# Editing a minibinder against nickel superoxide dismutase

The target is nickel superoxide dismutase, and the starting design is a helical minibinder of 72 residues. All structures and binding outcomes here are computed rather than measured.

Target sequence: MMYKLLLLLNTILPAKSVWAHCDIPCGIYTAEPALTAAKTVVKMVEKIEALPQDAPRSMQTRNSFVRMVQVKEEHAQICKEQLLILWTDYFKPEHLEMFPNLHETFWKAAKLCSKNKQEVSKEAAQELLQAVEGIAEMFLKAEAAKKT

Starting binder: GDSEYIGRLTSLYLGRKQPRYAYDFEEFFEENAHLFSEDMSDEEFLRLMRRFFRRYGSRRAFRRFVRNYRNV

The binder lies across a target helix, with its Phe25, Phe45, Met49 and Phe65 covering the target's Met59, Arg62, Asn63, Phe65 and Val66. Salt bridges join binder Glu26, Asp42 and Arg64 to target Arg67, Arg62 and Glu73, respectively. The binder's last helix also reaches the target's Gln118 to Val120.

Each design is compared with the parent sequence, meaning the best one so far.

## The central helix and its margins

The first design changes binder lysine 17 to proline and glutamine 18 to methionine. Lys17 sits near the like-charged target Lys16, and its loop neighbor Gln18 hydrogen-bonds to target Glu81. Predicted affinity is about the same, so the parent sequence stays. The pose shifts, Pro17 has no lasting contact, and Met18 rests on target Gln77. Relief of repulsion may offset the lost hydrogen bond, or neither may matter much.

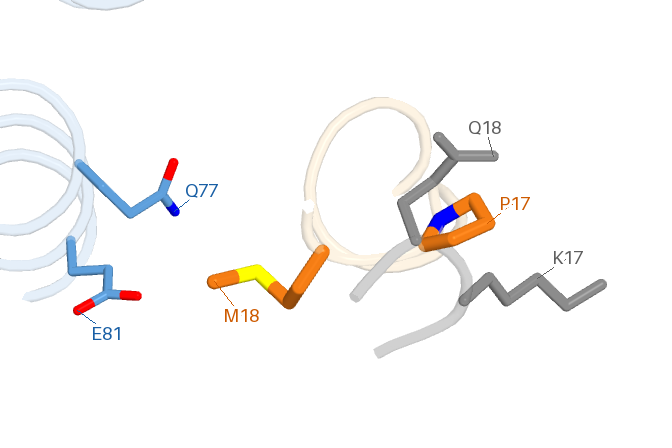
Glutamine 18 to methionine and lysine 17 to proline near target Gln77 and Glu81, with the old binder laid onto the new pose; old side chains are gray, new ones orange and target residues blue. Dashes in these pictures mark polar contacts in a single prediction; the text goes by what most predictions agree on, which may be fewer bonds.

In the binder's second helix, glutamate 26 goes to methionine and alanine 33 to arginine. Glu26 pairs with target Arg67, while Ala33 has no regular partner. This design ranks far worse and yields no reliable pose. Methionine cannot form the salt bridge, a plausible cause, though the added arginine could share the blame.

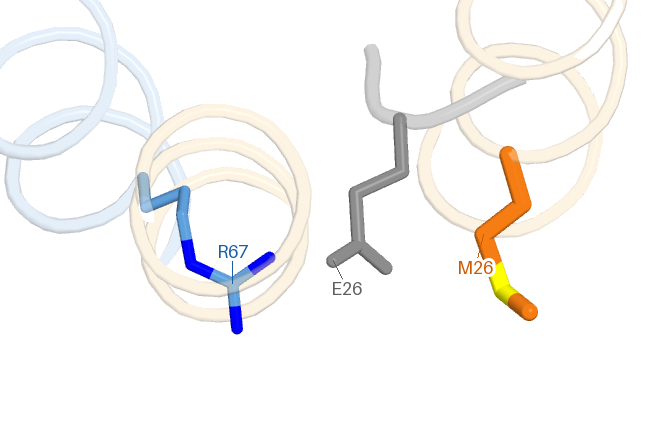
Glutamate 26 to methionine beside target Arg67, overlaid on the parent's pose.

Next come binder glutamine 18 to glutamate and phenylalanine 45 to leucine. Gln18 bonds to target Glu81, and Phe45, in the third helix, lies against target Met59 and Arg62. Predicted affinity falls sharply, and the binder's placement becomes uncertain. Glu18 might repel Glu81, and the smaller leucine might leave a gap at the center.

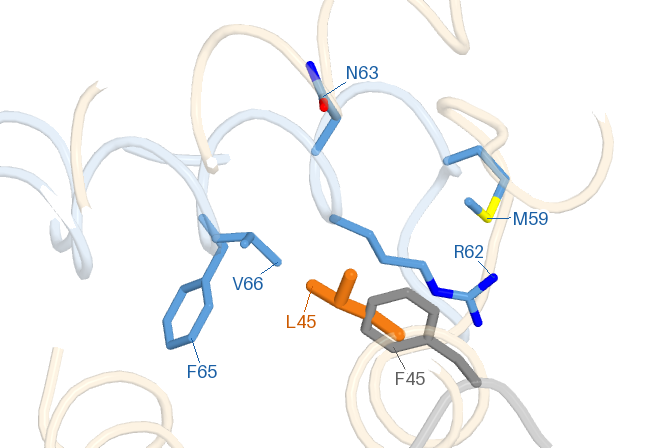
Phenylalanine 45 to leucine near target Met59, Arg62 and Val66, overlaid on the parent's pose.

Binder methionine 40 to glutamine is paired with methionine 49 to tyrosine. Met40, in a loop, makes a backbone hydrogen bond with target Arg62, and Met49 touches target Val66. The pair ranks much worse, with no dependable pose. Glutamine could keep a backbone bond, so possible causes lie with the side chains: added polarity at 40, or a rigid ring crowding the space at 49.

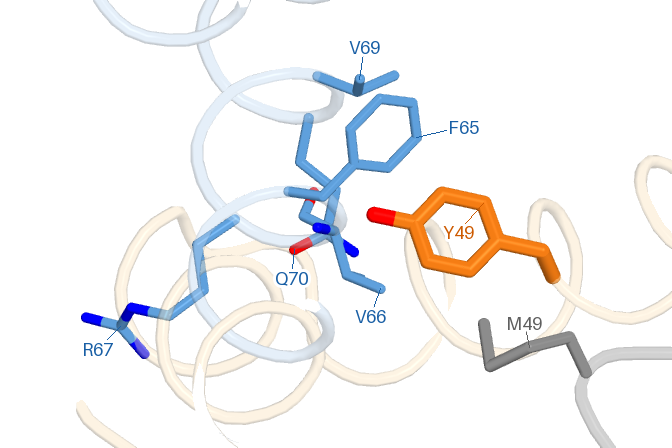
Methionine 49 to tyrosine near target Val66, Val69 and Gln70, overlaid on the parent's pose.

Another design takes binder leucine 14 to lysine and arginine 16 to leucine. Leu14, in the first helix, only grazes target Glu81, and Arg16, in the following loop, has no stable contact. Predicted affinity drops steeply, and no convincing pose emerges. The contacts do not explain this; the binder's own fold may be disturbed.

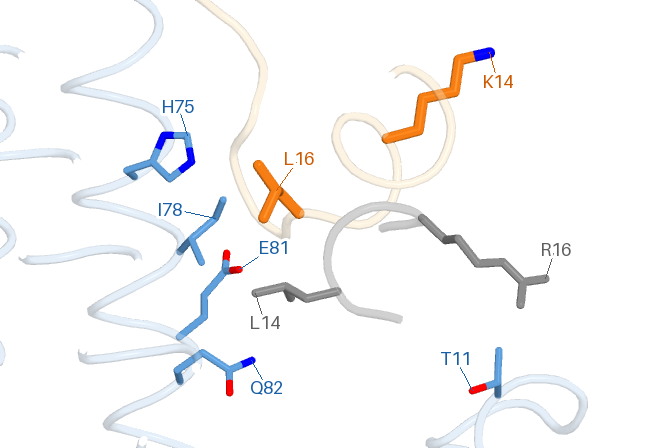
Leucine 14 to lysine and arginine 16 to leucine near target Ile78, Glu81 and Gln82, overlaid on the parent's pose.

Binder lysine 17 to glycine comes with phenylalanine 25 to tyrosine. Lys17 is the charge near target Lys16, and Phe25, in the second helix, covers target Asn63 and Val66. Predicted affinity rises, and this design becomes the parent sequence. In a shifted pose, Gly17 makes no steady contact, while Tyr25 keeps the packing and adds a hydrogen bond to Asn63. A hydroxyl on the ring plausibly suits this partly polar patch, but the two edits share the credit.

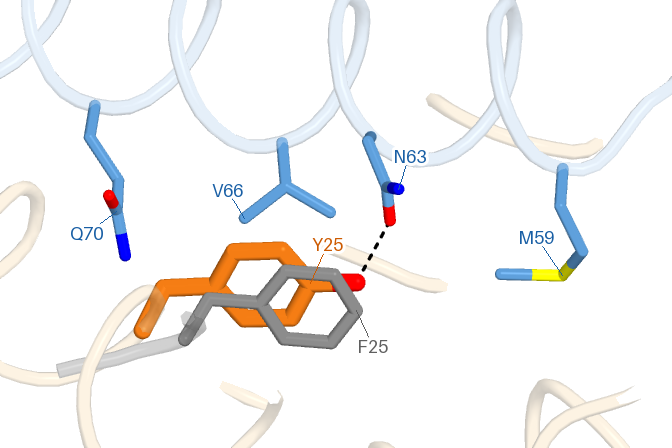
Phenylalanine 25 to tyrosine near target Asn63 and Val66, with the old binder laid onto the new pose.

## Around target Gln118

In the binder's last helix, asparagine 68 goes to tyrosine. Asn68 bonds to the backbone of target Gln118 and touches Val120. The design ranks worse. Tyr68 packs on target Phe65, Val69 and Gln118 to Val120, and hydrogen-bonds to Glu73 and the backbone of Lys117 and Gln118. But the pose shifts: binder Phe52 meets target Gln70, while binder Met49 leaves target Val66. The ring may win its contacts at the expense of the central fit.

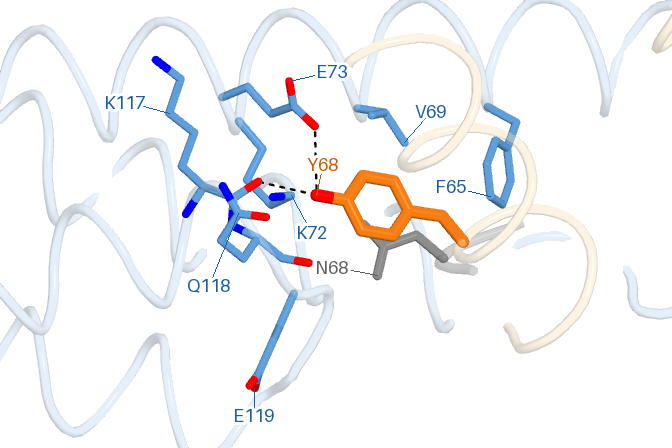
Asparagine 68 to tyrosine among target Phe65, Val69, Glu73 and Gln118.

Binder glycine 15 to aspartate is then combined with asparagine 68 to glutamate. Gly15 is a loop residue with no fixed partner, and Asn68 holds the backbone of target Gln118. Predicted affinity falls a long way, leaving no trustworthy pose. Glutamate cannot donate a hydrogen bond as an amide does, and the loop may also need glycine's flexibility.

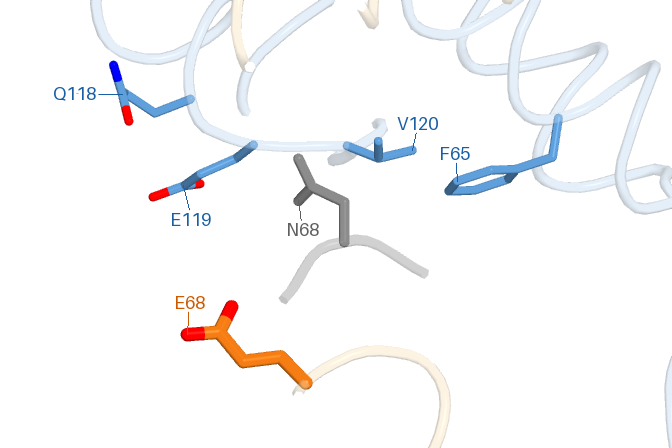
Asparagine 68 to glutamate near target Gln118, Glu119 and Val120, overlaid on the parent's pose.

One position earlier, binder arginine 67 goes to leucine. Arg67 hydrogen-bonds to target Gln118. This single edit ranks far worse, and the complex is no longer predicted with confidence. Leucine has neither the reach nor the polar tip for that bond, which suggests arginine helps hold the helix in place.

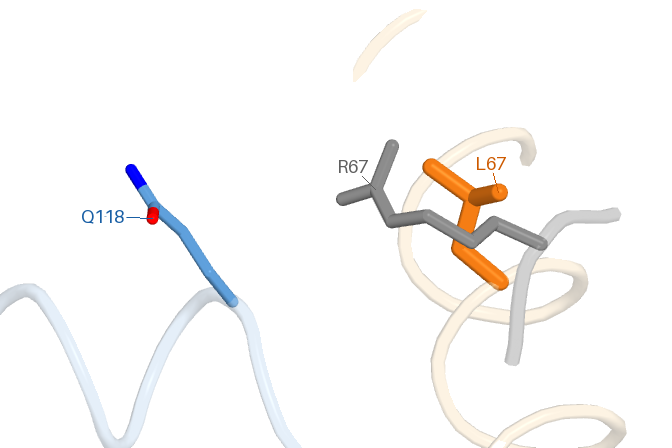
Arginine 67 to leucine beside target Gln118.

## Target Arg62 and Asn63

Binder aspartate 42 to leucine alters the third-helix residue that forms a salt bridge with target Arg62. A large fall in predicted affinity follows. The binder adopts a different pose, with Leu42 just brushing Arg62. The charge pair probably helps set the binder's orientation, which a nonpolar side chain cannot do in the same way.

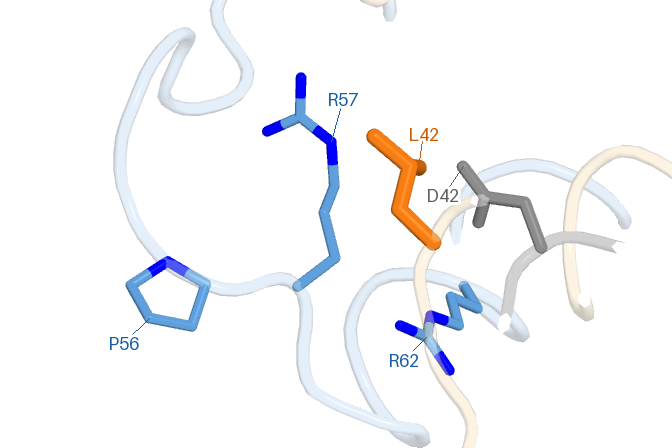
Aspartate 42 to leucine near target Pro56, Arg57 and Arg62.

The next edit is binder tyrosine 25 to methionine. Tyr25 bonds to target Asn63 and covers both Asn63 and Val66. The result ranks much worse. Met25 reaches only Val66, and the pose shifts. Binder Asp42 gains a bond to the backbone of target Arg57, but binder Met40, Met49 and Arg64 lose their packing on target Met59, Val66 and Glu73, respectively. Both phenylalanine and tyrosine span Asn63 and Val66, so a broad ring seems to help seat the binder.

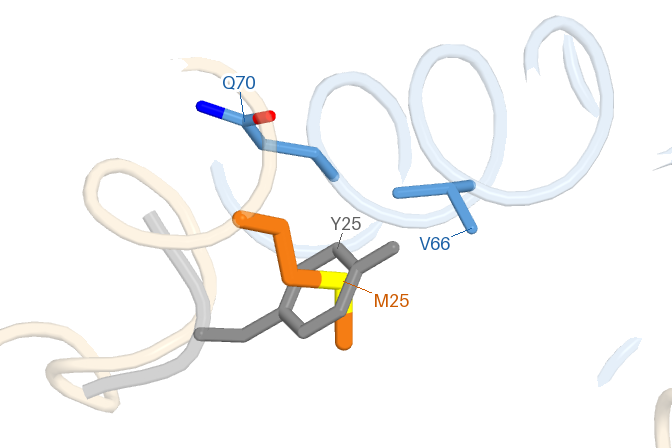
Tyrosine 25 to methionine near target Val66 and Gln70, with the old binder laid onto the new pose.

## Between target Glu73 and Val120

Binder asparagine 68 to glutamate is now tried alone, replacing the amide that contacts target Gln118 and Val120. Predicted affinity falls heavily, so this edit is damaging even without Asp15. Glu68 finds no steady partner. As the pose shifts, binder Phe29 meets target Asn63, while binder Arg64 and Val72 lose their packing on target Glu73 and Val120. Repulsion from the target's Glu73 and Glu119 is a likely reason.

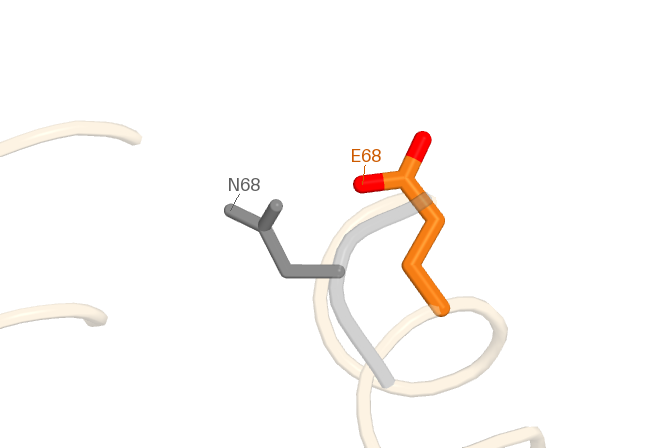
Asparagine 68 to glutamate, with the old binder laid onto the new pose and no target residue near enough to draw.

Binder asparagine 68 to glutamine lengthens the same side chain, which bonds to target Gln118's backbone and touches Val120. The design ranks better and becomes the parent sequence. Gln68 hydrogen-bonds to target Lys72 and Glu73 and packs along Gln118, Glu119 and Val120. With a shift in pose, binder Arg64 also packs on target Lys117. The extra carbon apparently lets a neutral amide, both donor and acceptor, bridge the oppositely charged pair without tyrosine's bulk.

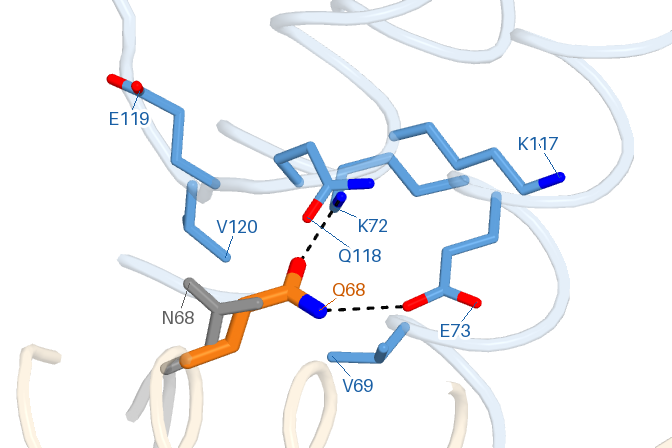
Asparagine 68 to glutamine among target Lys72, Glu73, Gln118 and Val120.

Binder glutamine 68 to isoleucine puts a nonpolar group in place of the one bonded to target Lys72 and Glu73. Predicted affinity falls. Ile68 packs on target Phe65, Val69 and Val120, and in the shifted pose binder Glu38 and Arg67 gain bonds to the target backbone at Met59 and Gln118. Binder Val72, however, loses its packing on target Ile48 and its backbone bond to Arg57. Nonpolar contact seems a poor exchange for the amide's hydrogen bonds.

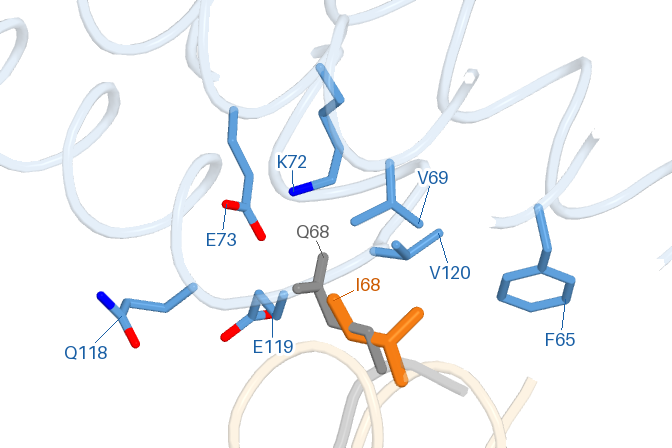
Glutamine 68 to isoleucine near target Phe65, Val69 and Val120.

The following design joins binder arginine 20 to serine with glutamine 68 to serine. Arg20, in a loop, lightly touches target Glu74, while Gln68 links target Lys72 and Glu73 with Gln118 to Val120. It ranks far worse. Neither serine holds a contact, the pose shifts, and binder Arg64 and Arg67 let go of target Lys117 and Gln118. Serine is probably too short at 68, although losing Arg20 may contribute.

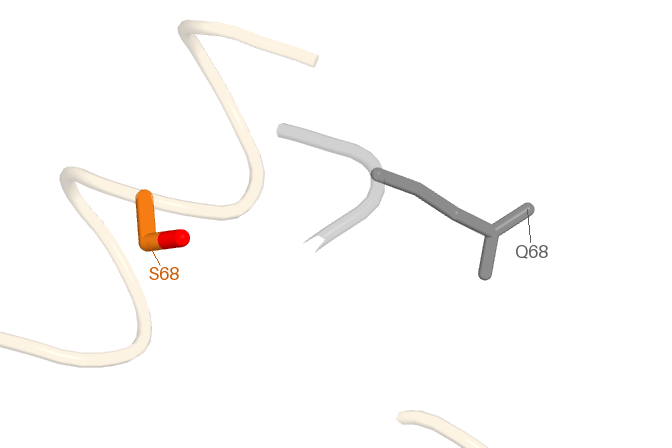
Glutamine 68 to serine, with the old binder laid onto the new pose and no target residue near enough to draw.

## Near target Arg57 and the binder's loops

Binder tyrosine 69 to methionine edits a last-helix residue that lies against target Arg57, Arg62 and Phe65. Tyr69 also hydrogen-bonds to Arg62 and, through the backbone, to Arg57. Predicted affinity falls sharply, with no reliable pose. Methionine probably cannot replace a flat ring that both packs against arginines and offers a hydroxyl.

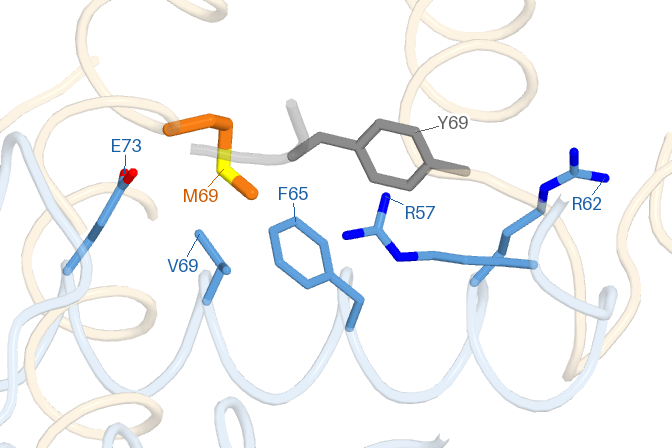
Tyrosine 69 to methionine among target Arg57, Arg62 and Phe65, overlaid on the parent's pose.

Binder glutamate 38 to arginine accompanies valine 72 to threonine. Glu38, in a loop, touches target Met59. The terminal Val72 nestles against target Ile48, Phe65 and Val120, with a backbone bond to Arg57. The pair ranks much worse and cannot be placed with confidence. Threonine may be too polar for that nonpolar pocket, and Arg38 adds positive charge facing an arginine-rich surface; either could be responsible.

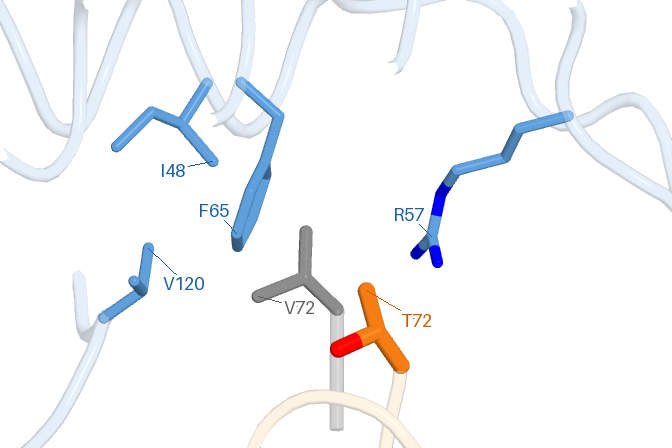
Valine 72 to threonine among target Ile48, Phe65 and Val120, overlaid on the parent's pose.

Binder glutamine 18 to tyrosine is tested with aspartate 42 to arginine. Gln18 has no steady contact in this parent sequence, and Asp42 pairs with target Arg62. The design ranks worse. Tyr18 packs on and hydrogen-bonds to target His75, while Arg42 scarcely touches Arg62. The pose shifts, binder Glu38 gains contacts with target Ser58 and the Met59 backbone, and binder Met49 leaves target Val66. As with leucine at 42, the lost salt bridge is a likely cost, though it is not isolated here.

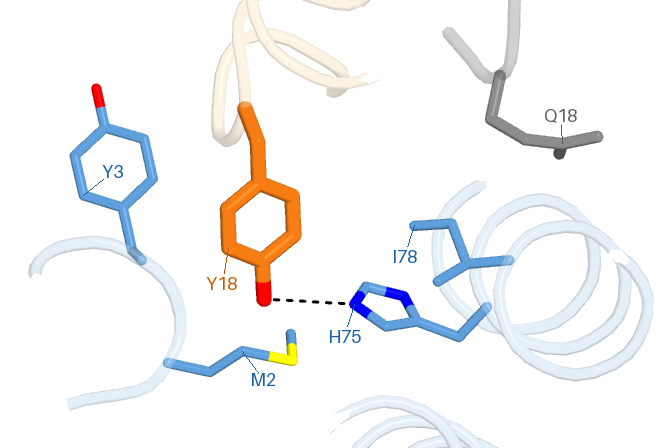
Glutamine 18 to tyrosine near target His75 and Ile78, with the old binder laid onto the new pose.

## What this target wants

The best design carries lysine 17 to glycine, phenylalanine 25 to tyrosine and asparagine 68 to glutamine. It ranks far better than the start, and its interface is predicted with confidence.

Final binder: GDSEYIGRLTSLYLGRGQPRYAYDYEEFFEENAHLFSEDMSDEEFLRLMRRFFRRYGSRRAFRRFVRQYRNV

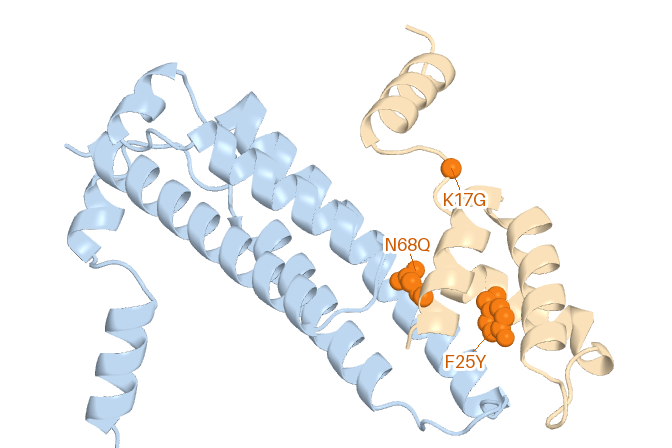
The whole final complex, with the target pale blue, the binder pale orange and side chains that differ from the start as orange spheres.

The predictions favor a packed center held by well-matched polar groups. Single edits support a binder aromatic ring at 25 over target Asn63 and Val66, an acid at 42 facing Arg62, and arginine at 67 for Gln118. They also support tyrosine at 69 against Arg57 and Arg62, and a long, neutral amide at 68 reaching Lys72 and Glu73.

Paired edits suggest, less firmly, keeping binder Glu26 opposite target Arg67, Phe45 and Met49 on the central helix, and Val72 in its nonpolar pocket. The predictions disfavor negative charge, a bulky ring or a purely nonpolar side chain at 68, methionine at 25 or 69, and leucine at 42 or 67. They also disfavor gaining local contacts when the binder gives up its packing on target Val66.